Side-chain swaps in a nanobody against ammonia monooxygenase

We start with a 118-residue nanobody, modelled with all three CDR loops resting on a patch of strands and loops on its target. That target is an ammonia monooxygenase from Gammaproteobacteria, or possibly one domain of it.

Target sequence: MAKVEKLRGNSIKHETFIVECPGCKTLHQIWTTGPVKWSFNGDYERPTFSPSLFVNPDGSNPTVPKCHSFIRNGIWEFLSDCTHELAGQKVPMIEVE

Starting nanobody: QVQLVESGGGLVRPGGSLRLSCAASGSVSDFVIVGWYRQAPGKQRELVARIIGDDRIKYADSVKGRFTISRDNAKNAVYLQMNSLKPEDTAVYYCNAQDEDNPYGNYWGQGTQVTVSS

The two are predicted to dock like this:
């Protein structure tokens, strides 16, 4: 299994990649097409996505943490404003199961 | 805003069965990722089963062969059939779903208690 997986299906609206977040313990979607989009270096073993990811940035969804990160060369770089246990840490990406 | 509500939990003897349901309400669109997680006392929340896209299903090793995840897209509902239940399956079970409306559309339910005890 790779560090990133391209989401497949006939009903998918955006070119979407999924990654396993060890901080949130769930999948994050990263869109590479559409009005909000990220760049992807195309490397499924050492992914880089730009710019940063900021999940739940205003805290409006009380069921998920705030998760602010960079993904660079297959490494999660979690910023200190995350509200999960990996805040401020750099950890290797894990495979999408 | 999407709201997920789990149901079907309860007390059951070892070897028994339960069927969990997860209903979505609010401003609901089609979910692209759905799943069930569980958290036992003193443990971290763990994946039980997940459907990615149309047909990519993952089960935790501890439940493979006993649990079946399914979904009904017309109802925006997710199910977990749990057979051959064991005391170690005791936990709060949470529904999780992600939509396609924004890259951060990730929703959790409040959970339903499953207790397997003689």
């Amino acid at each position: 299994m790779a560090k990133v997986e391209k989401l497949r299906g006939n009903s998918i609206k955006h070119e979407t990649f999924i990654v396993e977040c060890p901080g949130c313990k769930t999948l994050h979607q990263i869109w590479t097409t559409g009005p909000v989009k990220w760049s992807f270096n195309g490397d499924y073993e050492r992914p880089t996505f730009s710019p940063s990811l900021f999940v739940n940035p205003d805290g409006s969804n009380p069921t998920v943490p705030k998760c602010h990160s960079f993904i660079r060369n297959g490494i999660w770089e979690f910023l200190s404003d995350c509200t999960h246990e990996l805040a401020g840490q750099k950890v290797p990406m894990i495979e999408v199961e | 805003q999407v709201q997920l509500v789990e149901s079907g939990g309860g007390l059951v003897r070892p070897g028994g069965s339960l069927r969990l349901s997860c209903a979505a309400s609010g401003s609901v669109s089609d979910f692209v990722i759905v799943g069930w997680y569980r958290q036992a006392p003193g443990k971290q929340r763990e994946l039980v089963a997940r459907i990615i896209g149309d047909d990519r299903i993952k089960y935790a090793d501890s439940v493979k062969g006993r649990f079946t995840i399914s979904r009904d897209n017309a109802k925006n509902a997710v199910y977990l059939q749990m057979n051959s239940l064991k005391p170690e399956d005791t936990a709060v079970y949470y529904c999780n779903a992600q939509d396609e409306d924004n890259p951060y559309g990730n929703y959790w339910g409040q959970g339903t208690q499953v207790t397997v005890s003689s």

Every structure here, and the effect of every swap, is computed rather than measured. Numbering runs sequentially along each chain, without an antibody scheme.

CDR1 lies against target Leu7, Ile12 and Leu27. CDR2 forms salt bridges to target Glu5, Glu20 and Glu97, while CDR3 stretches from target Lys13, past Gln29, to Trp31, Trp38 and Phe54. Each candidate is built from, and compared with, the best design so far, which we call the reference.

1. The V32W and E100W form is predicted to perform worse against the target than the reference. Binder Trp32 keeps target Leu7 but trades Ile12 for Arg8. Binder Trp100 loses the glutamate's hydrogen bond to the target Lys13 backbone, and the added bulk may be poor compensation.

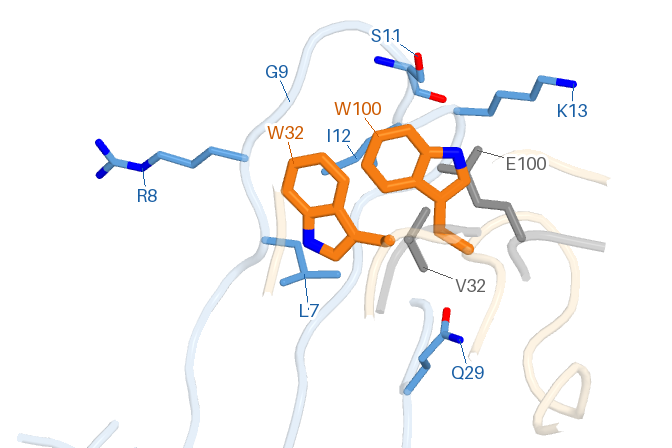
V32W and E100W near target Leu7, Ile12 and Lys13, with old side chains gray, new ones orange and target residues blue. Dashes in these pictures mark polar contacts in a single prediction; a bond that most other predictions lack is treated as absent in the text.

2. For R56K with Y104I, the computed result is a loss in binding. Binder Lys56 preserves the salt bridge to target Glu5 but drops arginine's bond to the Glu97 backbone. Binder Ile104 leaves target Trp38, Phe54 and Val55, a hydrophobic surface that probably suits a broad ring better.

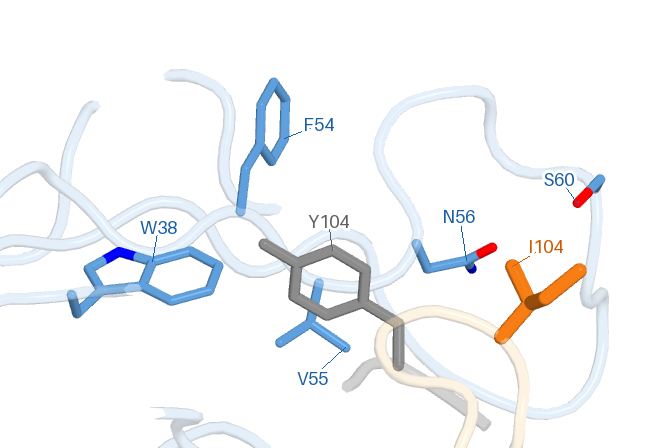
Y104I beside target Trp38, Phe54 and Val55.

3. The modelled complex suggests that P103G with N106I tightens binding, and this becomes our reference. Binder Gly103 exchanges proline's contact with target Trp31 and Trp38 for a backbone hydrogen bond to target Asn56, while binder Tyr104 leaves its hydrophobic patch. Binder Ile106 retains the contacts with target Asn61 and Val64. Either a more flexible loop or a greasier partner for that valine could explain the gain.

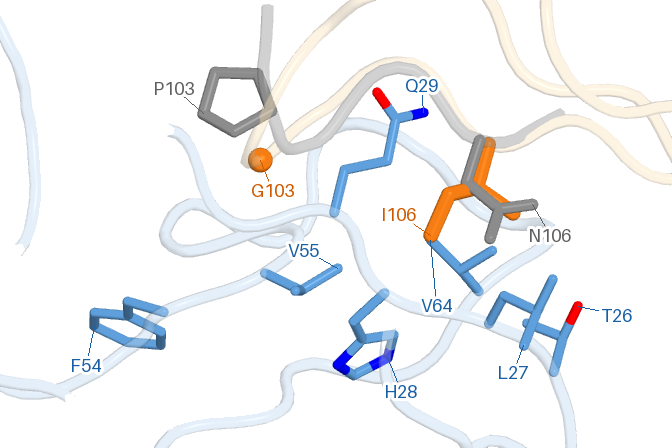
P103G and N106I with target Gln29, Phe54, Val55 and Val64.

4. With E100S and G105D, the nanobody is expected to bind less well than the reference. The short binder Ser100 gives up hydrogen bonds to the backbone of target Lys13 and His14. Binder Asp105 finds no steady partner, and replacing glycine may restrict the loop.

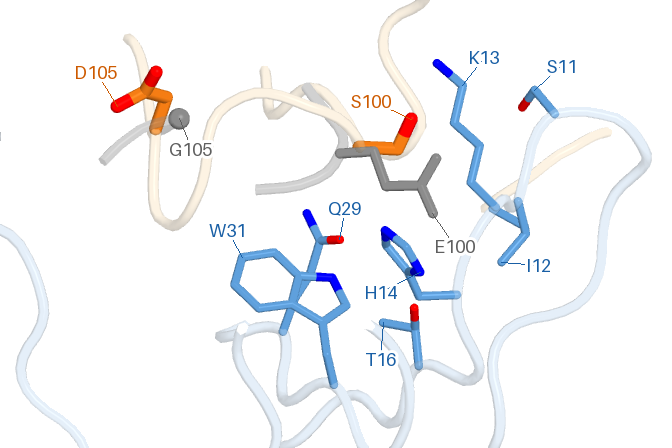
E100S and G105D with target Lys13, His14 and Gln29.

5. We examine E100Y with Y104L, and the prediction is a large loss. Binder Tyr100 keeps glutamate's backbone bonds to the target, but binder Leu104 no longer rests on target Asn56 and Pro57. Binder Val32 also loses target Leu7 and Ile12, so the damage may extend beyond CDR3.

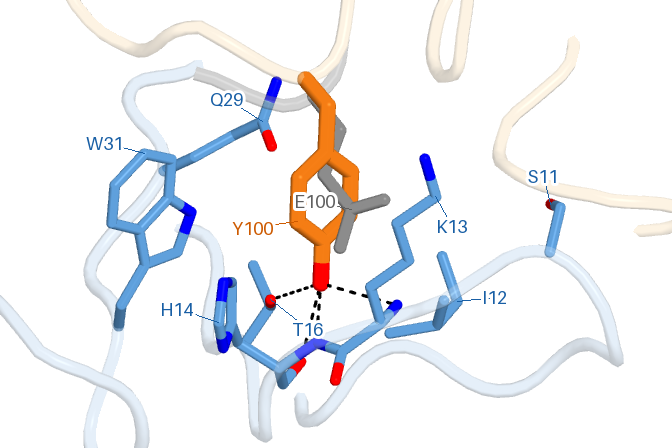
E100Y beside target Ile12, Lys13 and His14.

6. In the model, N102S with G103P leaves binding about unchanged, so the reference stays. Binder Ser102 largely withdraws from target Trp31 and Trp38, and binder Pro103 takes over that surface. The two changes may simply offset each other.

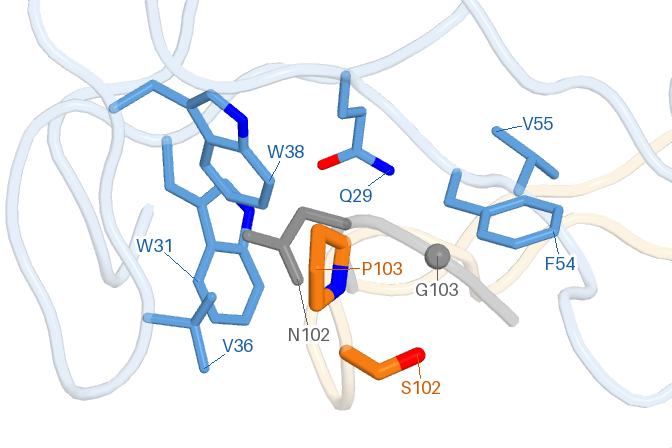
N102S and G103P near target Trp31 and Trp38.

7. The R56H and D99H candidate performs worse than the reference in the prediction. Binder His56 hydrogen-bonds to target Glu5, but the salt bridge and the bond to target Glu97 disappear. Binder position 99 keeps its backbone bond to target Gln29, making the shorter, mostly neutral side chain at 56 the likelier cause.

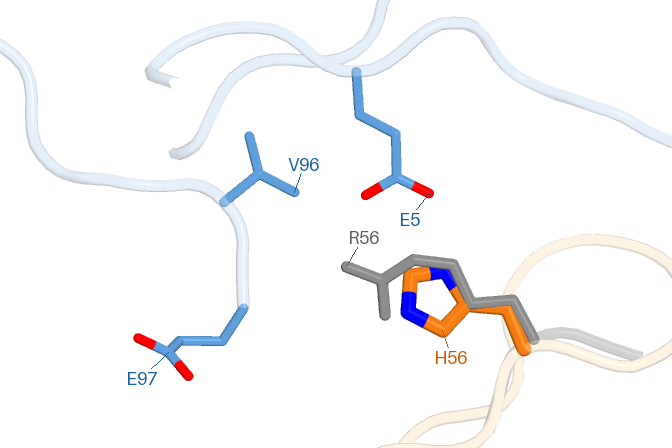
R56H near target Glu5 and Glu97.

8. For E100L with N102M, the result is a large drop in predicted binding. Binder Met102 adds target Ile30 to its tryptophan contacts. Binder Leu100, however, has no polar tip to bond with the backbone of target Lys13 and His14, which may outweigh the extra packing.

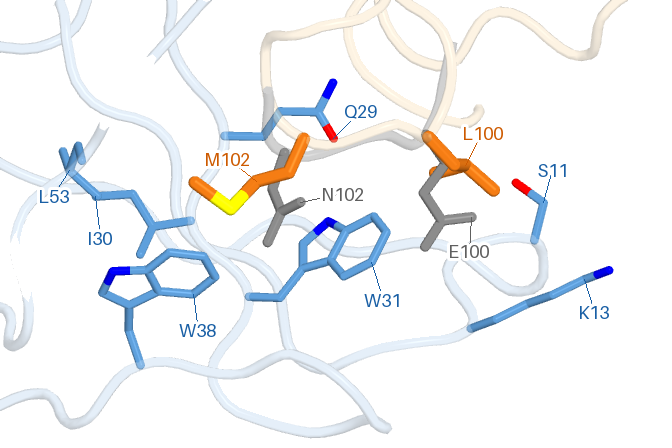
E100L and N102M with target Lys13, Ile30, Trp31 and Trp38.

9. The model suggests that D54Y with R56H loosens binding. Binder Tyr54 bonds to target Ser11 but abandons Gly9 and the Asn10 backbone, perhaps fitting that loop less well than compact aspartate. Binder His56 again forfeits the salt bridge to target Glu5.

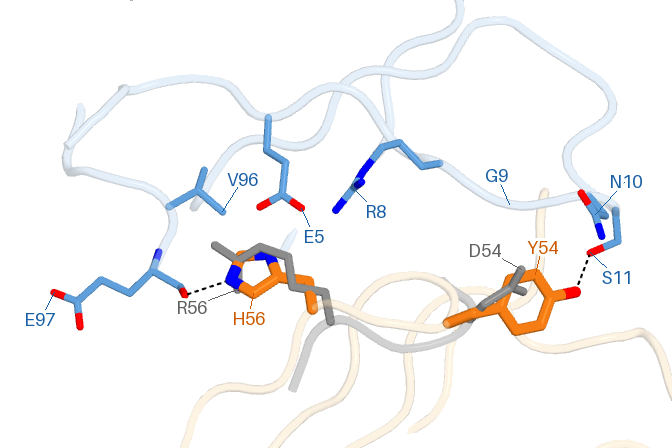
D54Y and R56H near target Glu5, Gly9, Asn10 and Ser11.

10. The I52N and G103M form is predicted to bind better, and we carry both swaps forward. Binder Asn52 trades hydrophobic contact with target Ile18 and Leu27 for a hydrogen bond to Glu5, while binder Asp54 gains bonds to target Arg8 and Ser11. Binder Met103 spreads across target Gln29, Ile30, Trp31 and Trp38. Flexible, sulfur-containing methionine suits aromatic surfaces, though either swap could be responsible.

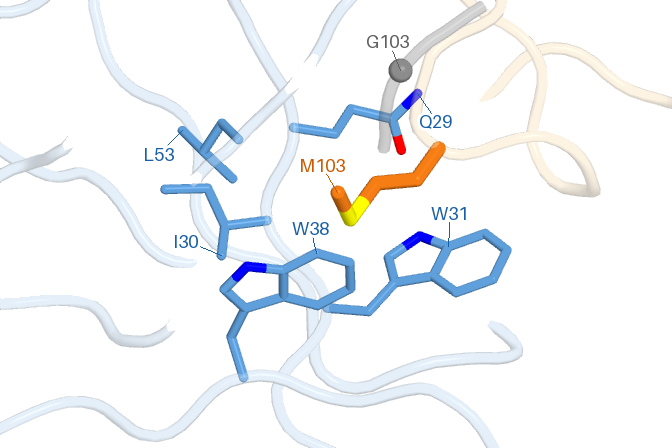
G103M against target Ile30, Trp31 and Trp38, with the old binder overlaid on the new pose.

11. Next come G53Y and D54N, and the computed result is a large loss. Binder Tyr53 lies along target Leu7, Arg8 and Gly9, while binder Asn54 shifts its bonds from target Asn10 and Ser11 toward Glu5 and Lys6. Binder Lys58 loses its links to target Glu5 and Glu97. The new contacts seem to displace a more favorable arrangement.

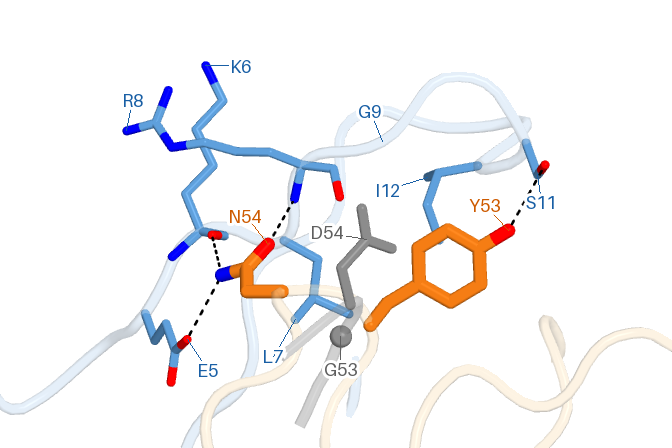
G53Y and D54N near target Glu5, Leu7, Arg8 and Gly9, with the old binder overlaid on the new pose.

12. The modelled complex suggests that Q98N with E100S strengthens binding, giving us a new reference. Both side chains shorten: binder Asn98 loses a bond to the target Leu27 backbone, and binder Ser100 loses one to the target Lys13 backbone. The contacts do not explain this gain. E100S also appears in the unsuccessful candidate 4, so its partner swap or its surroundings evidently matter.

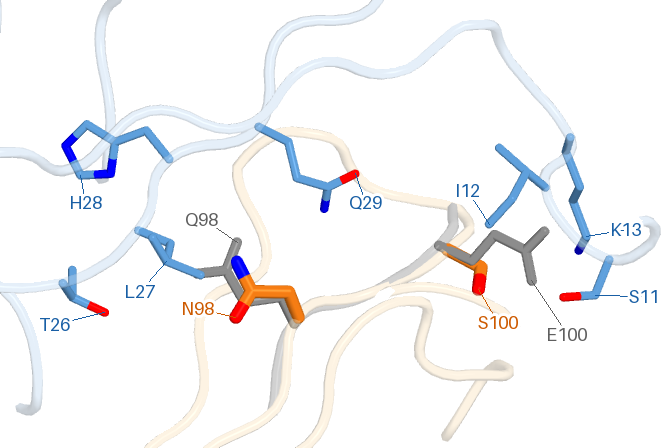
Q98N and E100S near target Lys13, Leu27 and Gln29.

13. With G53L and M103T, predicted performance falls far below the reference. Binder Leu53 meets target Ser11 and Ile12, but its neighbors lose bonds to target Glu5 and Arg8. Binder Thr103 keeps both target tryptophans and bonds to the Gln29 backbone, yet gives up Ile30. Crowding in CDR2 and shorter reach in CDR3 may both contribute.

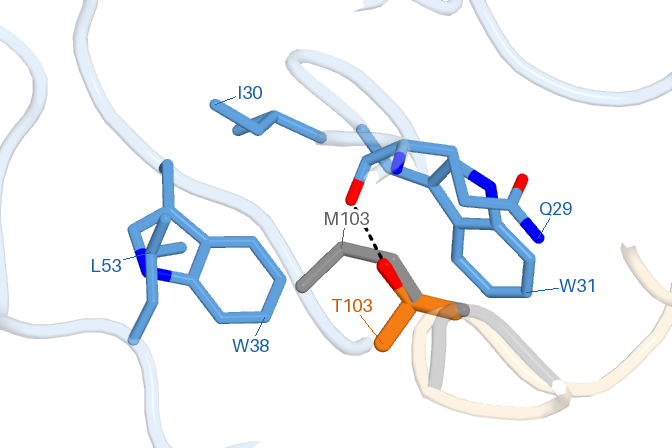
M103T beside target Gln29, Ile30, Trp31 and Trp38.

14. For I33W with Y104L, the outcome is a steep loss in computed binding. Binder Trp33 keeps target Leu27 but exchanges Leu7 and Ile18 for Thr26. Binder Leu104 holds only target Val55, losing the packing and hydrogen bond to target Phe54. Tyrosine's combination of ring and hydroxyl may be hard to replace.

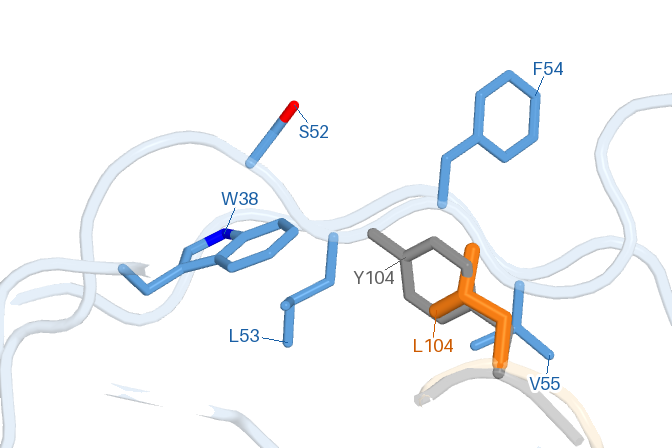
Y104L near target Phe54 and Val55.

15. In the model, N98Q with Y104V greatly weakens binding. Binder Gln98 recovers its bond to the target Leu27 backbone, while binder Val104 moves from target Phe54 and Val55 toward Asn56 and Asn61. Losing tyrosine is a plausible cause, but this candidate also undoes an accepted swap.

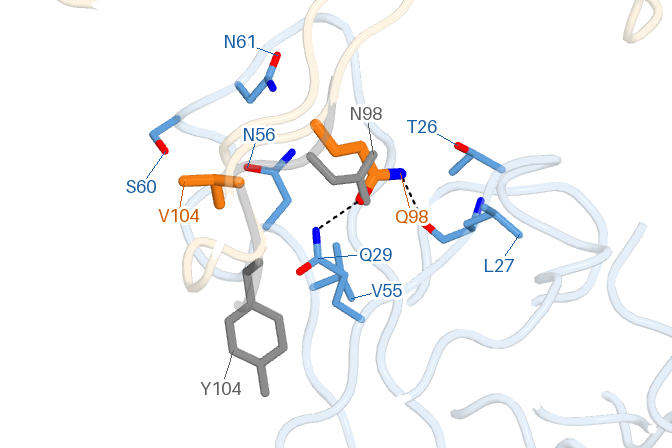
N98Q and Y104V with target Leu27, Gln29, Asn56 and Asn61.

16. The D54S and G105K form is expected to bind far worse than the reference. Binder Ser54 keeps the backbone bond to target Arg8 but loses Gly9, Asn10 and Ser11, suggesting that a hydroxyl cannot stand in for the carboxylate. Binder Lys105 adds charge without a lasting contact.

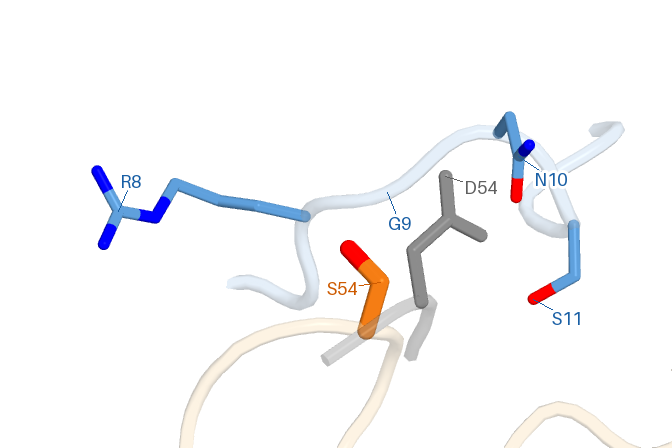
D54S beside target Arg8, Gly9, Asn10 and Ser11.

17. We examine D101L with M103L, and predicted binding drops sharply. Binder Leu101 still touches target Lys13 but cannot form aspartate's salt bridge. Branched binder Leu103 misses target Ile30, and binder Tyr104 stops packing against target Phe54. Lost charge pairing and a poorer fit could both matter.

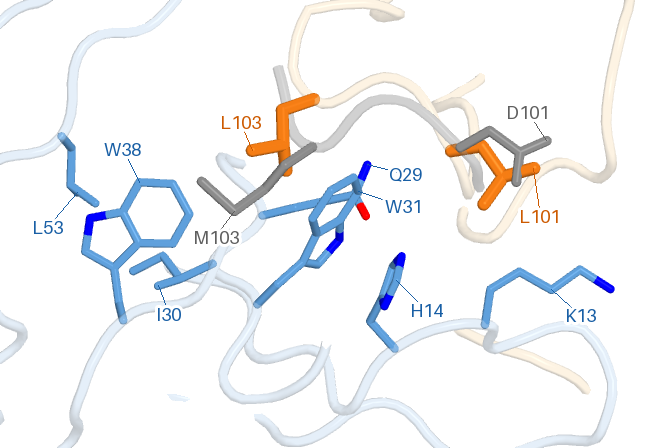
D101L and M103L with target Lys13, Ile30, Trp31 and Trp38.

The best design overall is candidate 12, which differs from the start by I52N, Q98N, E100S, P103M (by way of glycine) and N106I. It is predicted to bind far better than the starting nanobody, and its interface is modelled with confidence.

Final nanobody: QVQLVESGGGLVRPGGSLRLSCAASGSVSDFVIVGWYRQAPGKQRELVARINGDDRIKYADSVKGRFTISRDNAKNAVYLQMNSLKPEDTAVYYCNANDSDNMYGIYWGQGTQVTVSS

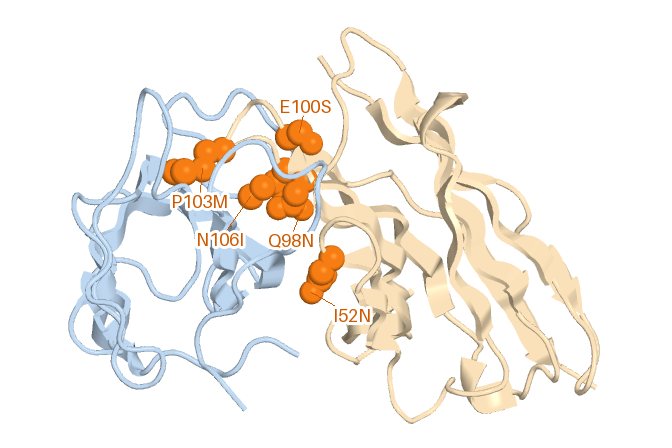
The final complex, with the target pale blue, the binder pale orange and side chains that differ from the start as orange spheres.

So what does this target want? Every candidate carries paired swaps, so lessons about single positions remain inferences. In CDR2, the predictions favor compact residues: binder Asn52 toward target Glu5, glycine at 53, and binder Asp54 hydrogen-bonding along the target loop from Arg8 to Ser11. Complementary charges also feature, with binder Lys58 facing target Glu5 and binder Asp101 facing target Lys13.

For packing, they favor binder Met103 across target Ile30 and the two tryptophans, binder Tyr104 on target Phe54 and Val55, and binder Ile106 against target Thr26 and Val64. In CDR1, the modest hydrophobic side chains of Val32 and Ile33 cover target Leu7, Ile12, Ile18 and Leu27. Short polar residues suffice at binder positions 98 and 100 in the final setting.

The predictions argue against tryptophan at binder position 32 or 33, bulky hydrophobic residues at 53 or 100, aliphatic replacements for Tyr104, charge at 105, and removing Asp54 or Asp101. They also disfavor replacing binder Arg56 while it pairs with target Glu5, though that bridge is absent from the final design.